Substitutions in a nanobody against the N-acyltransferase YncA

Target, YncA from Rhodobacterales: MIRPATPDDAPALSAIWNRVIRETTSIFNATERSEAEIAEITLSGDPFFVWDESGVKGMARWFPFRGTDGYRHTVEHTILLAPGLQGRGVGQAMMQRLFETAREADKHVMVACVTAENTAGIAFHERMGFVRTGTMPEVGRKFGRWLDLAILQKRL

Starting nanobody: QVQLVESGGGLVQAGGSLRLSCGASGTDIPLHLMGWYRQASGKQRELVASITIDGQTVYADSVKGRFTISRDNAKNTVYLQMNSLKPEDTAVYYCKAKQRLGGLTYYYWGQGTQVTVSS

Structure prediction before any mutation:
Amino acid sequence: MIRPATPDDAPALSAIWNRVIRETTSIFNATERSEAEIAEITLSGDPFFVWDESGVKGMARWFPFRGTDGYRHTVEHTILLAPGLQGRGVGQAMMQRLFETAREADKHVMVACVTAENTAGIAFHERMGFVRTGTMPEVGRKFGRWLDLAILQKRL
Amino acid sequence: QVQLVESGGGLVQAGGSLRLSCGASGTDIPLHLMGWYRQASGKQRELVASITIDGQTVYADSVKGRFTISRDNAKNTVYLQMNSLKPEDTAVYYCKAKQRLGGLTYYYWGQGTQVTVSS
Repeated sequence: MIRPATPDDAPALSAIWNRVIRETTSIFNATERSEAEIAEITLSGDPFFVWDESGVKGMARWFPFRGTDGYRHTVEHTILLAPGLQGRGVGQAMMQRLFETAREADKHVMVACVTAENTAGIAFHERMGFVRTGTMPEVGRKFGRWLDLAILQKRL
Repeated sequence: QVQLVESGGGLVQAGGSLRLSCGASGTDIPLHLMGWYRQASGKQRELVASITIDGQTVYADSVKGRFTISRDNAKNTVYLQMNSLKPEDTAVYYCKAKQRLGGLTYYYWGQGTQVTVSS
């Protein structure tokens, strides 16, 4: 079930979030987040949801794309799912909740920043109505190699 | 322009106490989230404690039971009471605040105050 994240979810969120940081290029940052930082993010006031299925198995949130007033109607998002949820519509349901809450907040565009090598993630976002608008070559560095970033956006 | 000014840092013996204050100027609207980060020499800045306008708190594990965050919404001021200080608490302590205004989110940082805990 989809519900708002709470600070008590921080240990489970830490497990999901930091595994992606440690093991994948889906997040270019290599520094793991502490449970306290994650708990603080759940209290930030930006929409932050969990998929709760006998424990937290996924997260999705949206937040400002850039911090200046000209971008006030543009947000970006993060969606991270534990392994084993593919093919069950969980990602779609979580993304629909993000779209609903972003529309309610008068947002016009949602941006997805996806590592270019994550072809399944790009395809997922395209199925959700995102359009690929560009690729930024070699803007990330992780595991000793340069990484490209795919930029996608959706009109909300 | 919101500006954050820290005070209360200094030199203290291990086991001692300090109280940090951070006042916000440039707005009468209470800030949504206020908190403290610290950066020890050669390390990344890390969260110490945060408090919402409603009084919900978050603490780093390394400071639970020793540090207490509180705020005075009328003064837009956040406090950090630091007890049972240890040498590993030595760092520059930065105040951080988040403001939500007109559908935008703004983040502010103070200039930092040095806390040094000697053996």

The site on YncA takes in a helical stretch from Glu35 to Ser44, the adjoining loop residues Gly45 and Asp46, strand residue Pro64, a loop from Arg66 to Arg72, and Thr31 and Lys107. Numbering is sequential along each chain, with no antibody scheme applied. All structures and affinity changes here are predictions, with no measurements behind them. Each mutant is made from, and compared with, the best nanobody so far, called the working design.

1. Problem: What does Thr52 to Ile do in CDR2? Solution: It is expected to leave affinity about the same. Both side chains rest against the target's Leu43, and the more hydrophobic one brings no new contact. Thr52 stays.

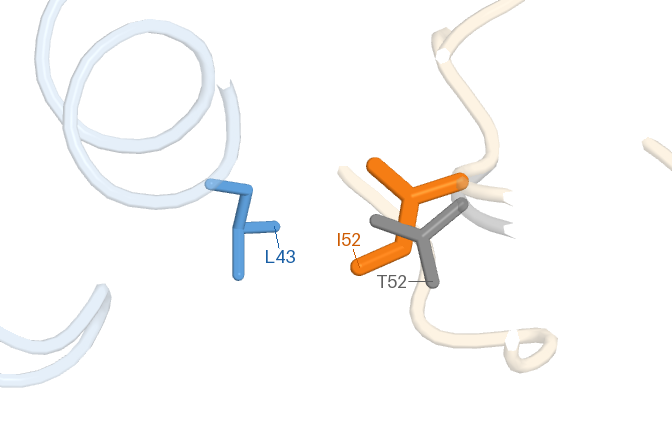
Thr52 to Ile beside target Leu43, with the old side chain gray, the new one orange and target residues blue. Each close-up shows one of several predicted models, with close polar atoms joined by dashes; some don't hold up in repeat predictions, and the text doesn't count them.

2. Problem: How does Thr105 to Ala in CDR3 fare? Solution: This substitution is expected to enhance affinity, and the mutant becomes the working design. Threonine grazes the target's Asp46, Pro64 and Gly67, while alanine brushes only Pro64. Perhaps a hydroxyl here sheds water without finding a good partner.

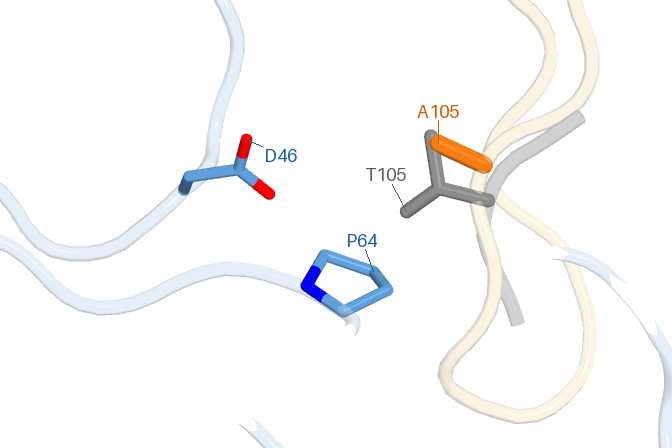
Thr105 to Ala, with target Asp46 and Pro64.

3. Problem: What follows from Gln99 to Leu together with Ala105 to Ser, both in CDR3? Solution: The pair is expected to reduce affinity and is dropped. Neither residue at 99 keeps hold of the target. Ser105 puts a hydroxyl back near the target's Asp46 and Pro64, a possible cost, though this mutant cannot separate the substitutions.

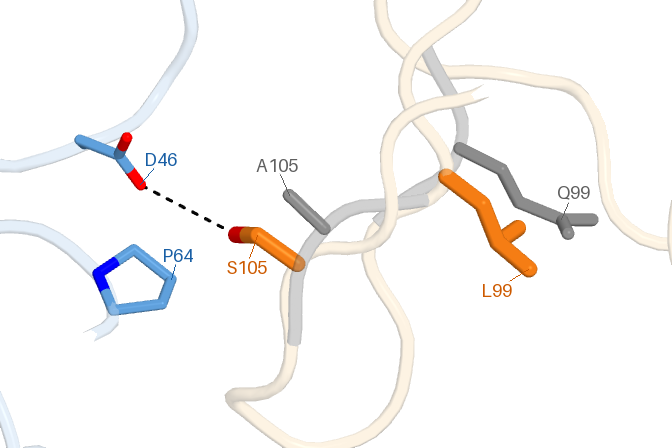
Gln99 to Leu and Ala105 to Ser, with target Asp46 and Pro64.

4. Problem: What if Thr52 to Ile is combined with Gly102 to Arg in CDR3? Solution: Enhanced affinity is expected, and both enter the working design. Position 52 still lies against the target's Leu43, and arginine, like glycine, only skims the target's Arg72. The contacts do not explain the gain, and although Ile52 was neutral earlier, Arg102 has not been tested alone.

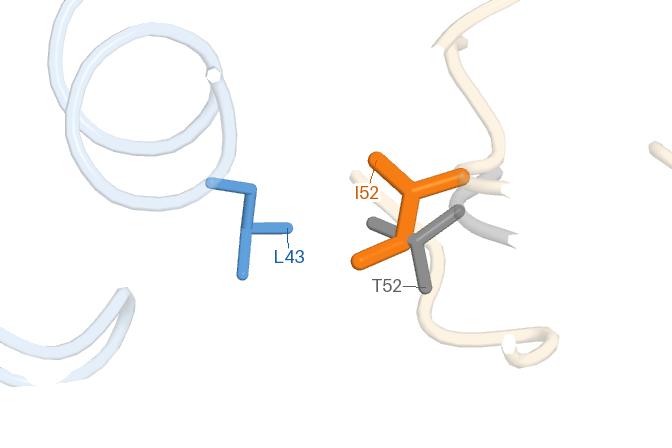
Thr52 to Ile, with target Leu43.

5. Problem: What does Gln99 to Leu do by itself? Solution: No real change in affinity is expected, so Gln99 remains. Neither side chain makes lasting contact with YncA. This points to Ser105 as the liability in mutant 3, although the background has since changed.

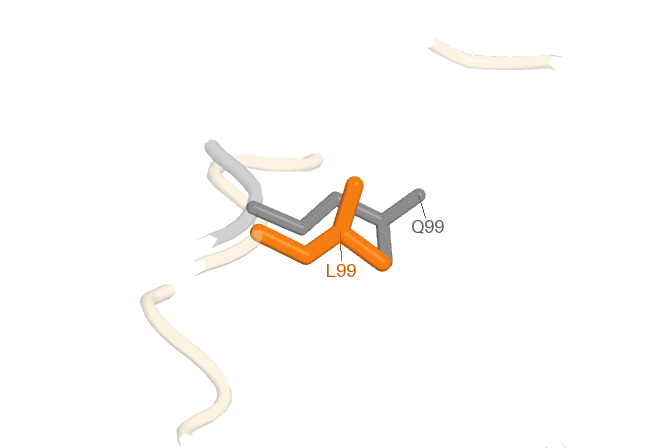
Gln99 to Leu, with no target residue near enough to draw.

6. Problem: How does Lys96 to Asn, at the base of CDR3, compare? Solution: It is expected to reduce affinity, and Lys96 is kept. Lysine forms a salt bridge with the target's Glu40. Asparagine, shorter and uncharged, loses touch with the target, probably leaving that carboxylate less well compensated.

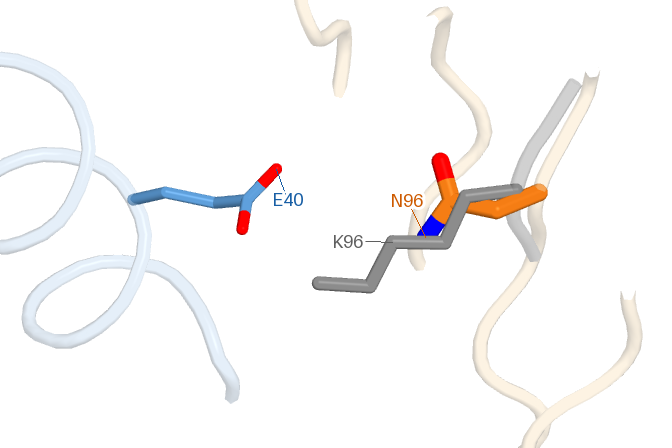
Lys96 to Asn, with target Glu40.

7. Problem: What comes of Lys98 to Leu in CDR3? Solution: The mutant is expected to enhance affinity and takes over as the working design. Lysine hydrogen-bonds to the backbone of the target's Ser44 and pairs with Asp46, whereas leucine simply nestles against Ser44. The nanobody's Arg100 also moves its hydrogen bond from the backbone of Gly45 to that of Ser44. With Arg100 already serving Asp46, a snug nonpolar fit may be worth more than another charge.

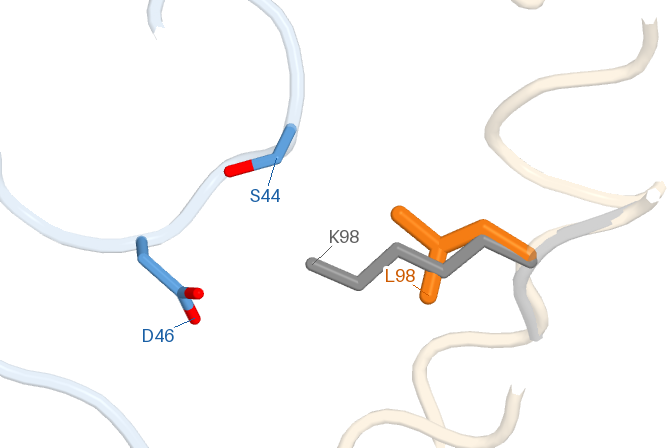
Lys98 to Leu, with target Ser44 and Asp46.

8. Problem: What is the effect of Ser50 to Arg in CDR2? Solution: It is expected to reduce affinity sharply and is discarded. Serine sits close against the target's Glu40 and hydrogen-bonds to it. The mutant yields no reliable bound structure, so any reason is tentative, but arginine may be too bulky despite its complementary charge.

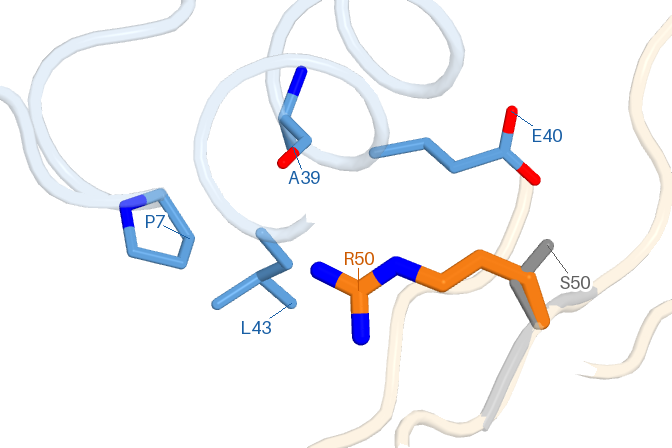
Ser50 to Arg, overlaid on the earlier design's pose, with target Pro7, Ala39, Glu40 and Leu43.

9. Problem: What happens with Leu98 to Ala? Solution: Reduced affinity is expected, so Leu98 stays. Alanine hardly reaches the target's Ser44, and the nanobody's His32 and Arg100 lose their hydrogen bonds to that residue's backbone. New packing elsewhere, including nanobody Leu104 against target Trp62 and Phe63, apparently fails to compensate.

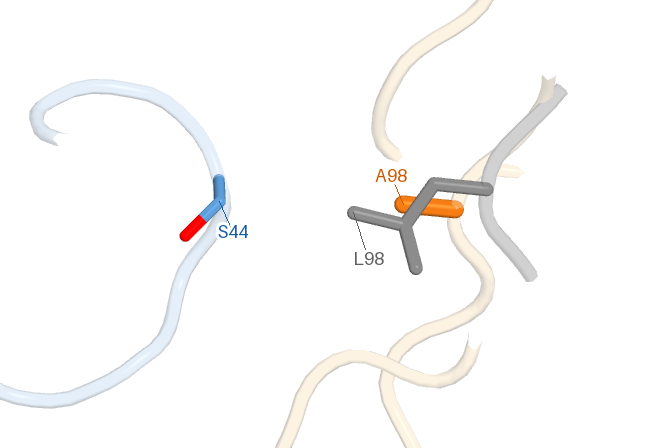
Leu98 to Ala, with target Ser44.

10. Problem: How does Arg100 to Leu in CDR3 turn out? Solution: This substitution is expected to reduce affinity greatly and is not adopted. Arginine hydrogen-bonds to the target's Ser44 backbone, lies against Gly45 and forms a salt bridge with Asp46. Leucine can supply neither charge nor side-chain hydrogen bonds and merely grazes Ser44. The nanobody's His32 also loses its bond to Ser44.

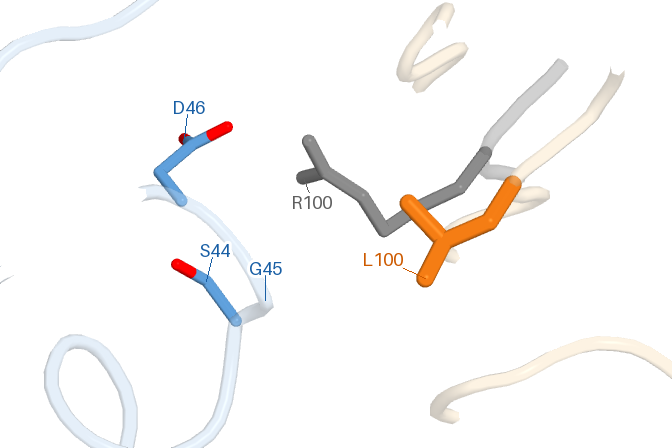
Arg100 to Leu, with target Ser44, Gly45 and Asp46.

11. Problem: What do Ser50 to Asn and Lys96 to Arg do together? Solution: They are expected to reduce affinity steeply, and neither is kept. Both original residues engage the target's Glu40, and the mutant cannot be placed on YncA with confidence. Larger side chains may crowd the glutamate, but neither substitution can be singled out.

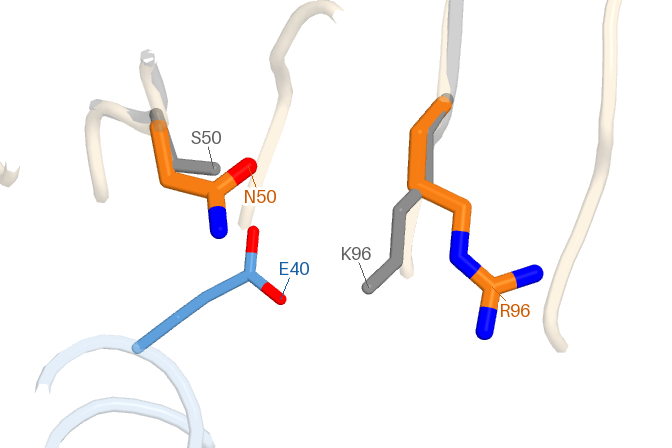
Ser50 to Asn and Lys96 to Arg, overlaid on the earlier design's pose, with target Glu40.

12. Problem: What does Leu98 to Ser bring? Solution: It is expected to reduce affinity, leaving the working design as it is. Serine makes no stable contact where leucine leans on the target's Ser44. The nanobody's Arg100 regains a hydrogen bond to the target's Gly45 backbone, which seems not to offset the lost packing.

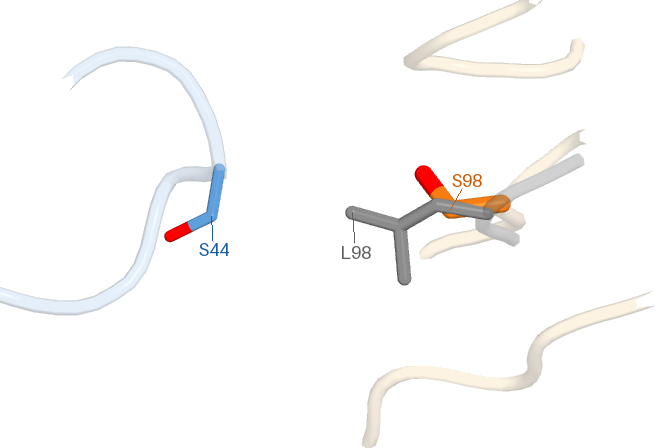
Leu98 to Ser, with target Ser44.

13. Problem: How does Leu33 to Lys in CDR1 perform? Solution: A large reduction in affinity is expected, and Leu33 is retained. Leucine lies against the target's Glu40. Lysine keeps that contact and adds a salt bridge, along with hydrogen bonds to the Glu40 backbone and to Ser44. However, the nanobody's Tyr37 loses its hydrogen bond to Glu40, and Lys96 its salt bridge. The newcomer appears to displace better partners.

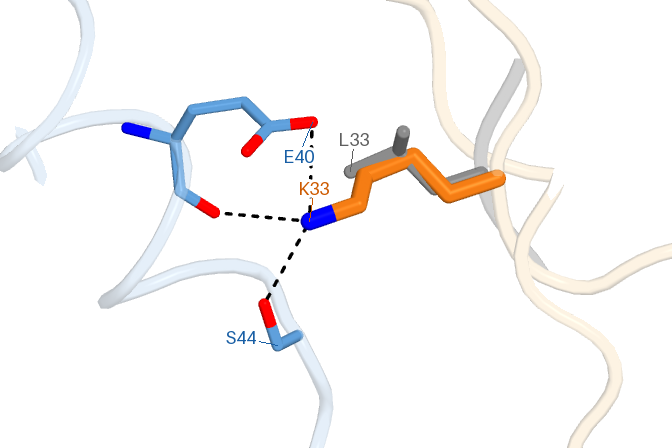
Leu33 to Lys, with target Glu40 and Ser44.

14. Problem: What results from Arg100 to His with Tyr106 to Asn, both in CDR3? Solution: The combination is expected to reduce affinity severely and is set aside. Histidine preserves the hydrogen bond to the target's Ser44 backbone but gives up Gly45 and the Asp46 salt bridge. Tyr106 skims the target's Gly67 and Asp69, and asparagine only Gly67. The lost salt bridge is a plausible cause, as in mutant 10, but Asn106 may contribute.

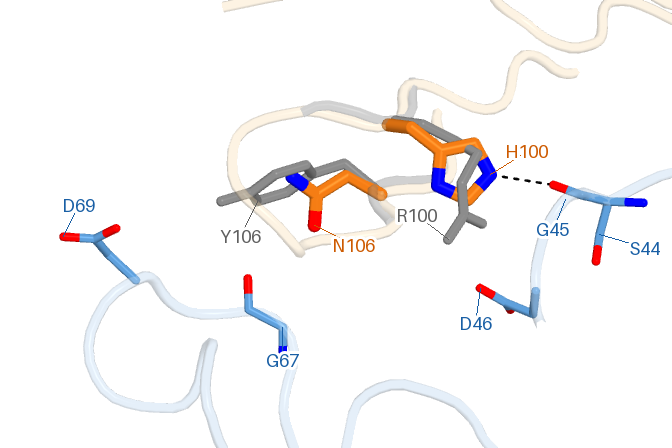
Arg100 to His and Tyr106 to Asn, with target Ser44, Gly45, Asp46, Gly67 and Asp69.

15. Problem: What does Tyr59 to Ile change in CDR2? Solution: Affinity is expected to hold about steady, and Tyr59 stays. Tyrosine only brushes the target's Ala36, so little seems lost when isoleucine falls out of contact.

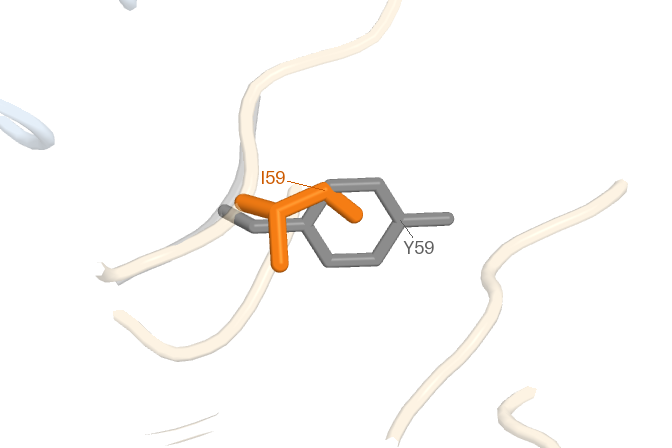
Tyr59 to Ile, with no target residue near enough to draw.

16. Problem: Where does Arg102 to Ser lead? Solution: The expected affinity is essentially unchanged, so Arg102 remains. Both residues make only glancing contact with the target's Arg72. The gain in mutant 4 therefore seems not to require arginine's charge or length.

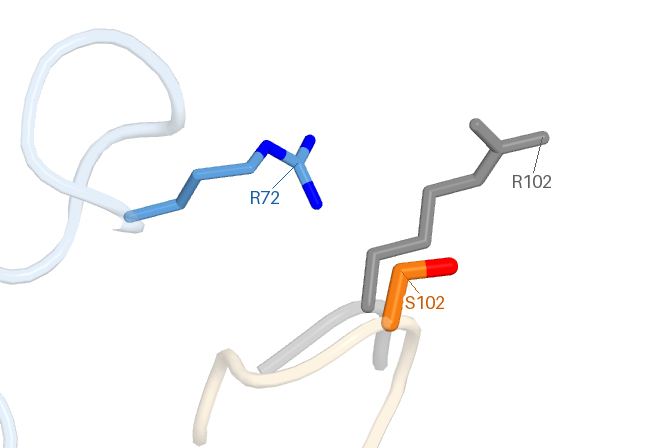
Arg102 to Ser, with target Arg72.

17. Problem: What is the result of Leu98 to Thr? Solution: It is expected to reduce affinity and is not carried forward. Threonine loses leucine's hold on the target's Ser44. The nanobody's Arg100 picks up a bond to the Gly45 backbone, while its Leu104 leaves the target's Thr68. Like alanine and serine, threonine is probably too short to fill the space.

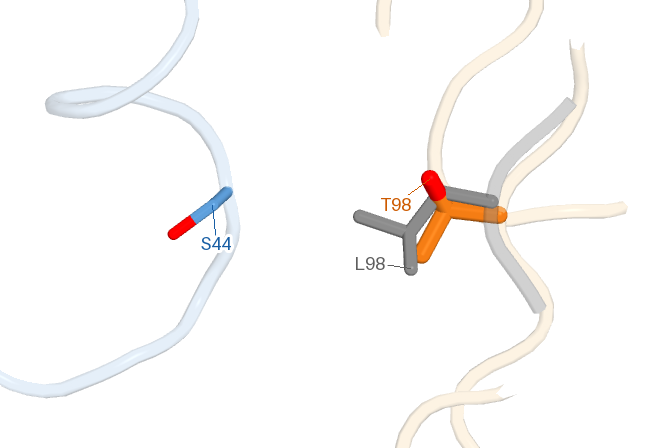
Leu98 to Thr, with target Ser44.

The best design overall is mutant 7, carrying Thr52 to Ile, Lys98 to Leu, Gly102 to Arg and Thr105 to Ala. Its interface is modelled with confidence, and it is expected to have much higher affinity than the starting nanobody.

Final nanobody: QVQLVESGGGLVQAGGSLRLSCGASGTDIPLHLMGWYRQASGKQRELVASIIIDGQTVYADSVKGRFTISRDNAKNTVYLQMNSLKPEDTAVYYCKALQRLRGLAYYYWGQGTQVTVSS

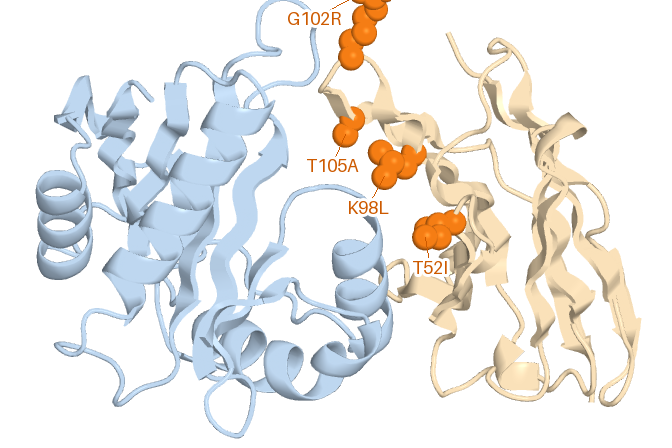
The final complex, with the target pale blue, the nanobody pale orange and side chains that differ from the start as orange spheres.

The predictions favor a binder built around two parts of YncA. At the target's Glu40, they favor the nanobody's small Ser50 and its Tyr37 as hydrogen-bond partners, Lys96 as the countercharge and a nonpolar Leu33 alongside. At the target's Ser44 to Asp46, they favor Arg100 for its reach and charge, and a sizeable nonpolar residue at 98, with His32 bonding to the nearby backbone. The nanobody's Leu47, Ile52, Gln56 and Val58 cover the helix, and Leu104 rests on the target's Thr68 and Arg72.

At the edge of the interface, alanine is preferred to a hydroxyl-bearing residue at nanobody position 105, while 59, 99 and 102 tolerate some variation. The predictions argue against bulk at 50, a competing positive charge at 33, short side chains at 98, and removing the charge at 96 or 100.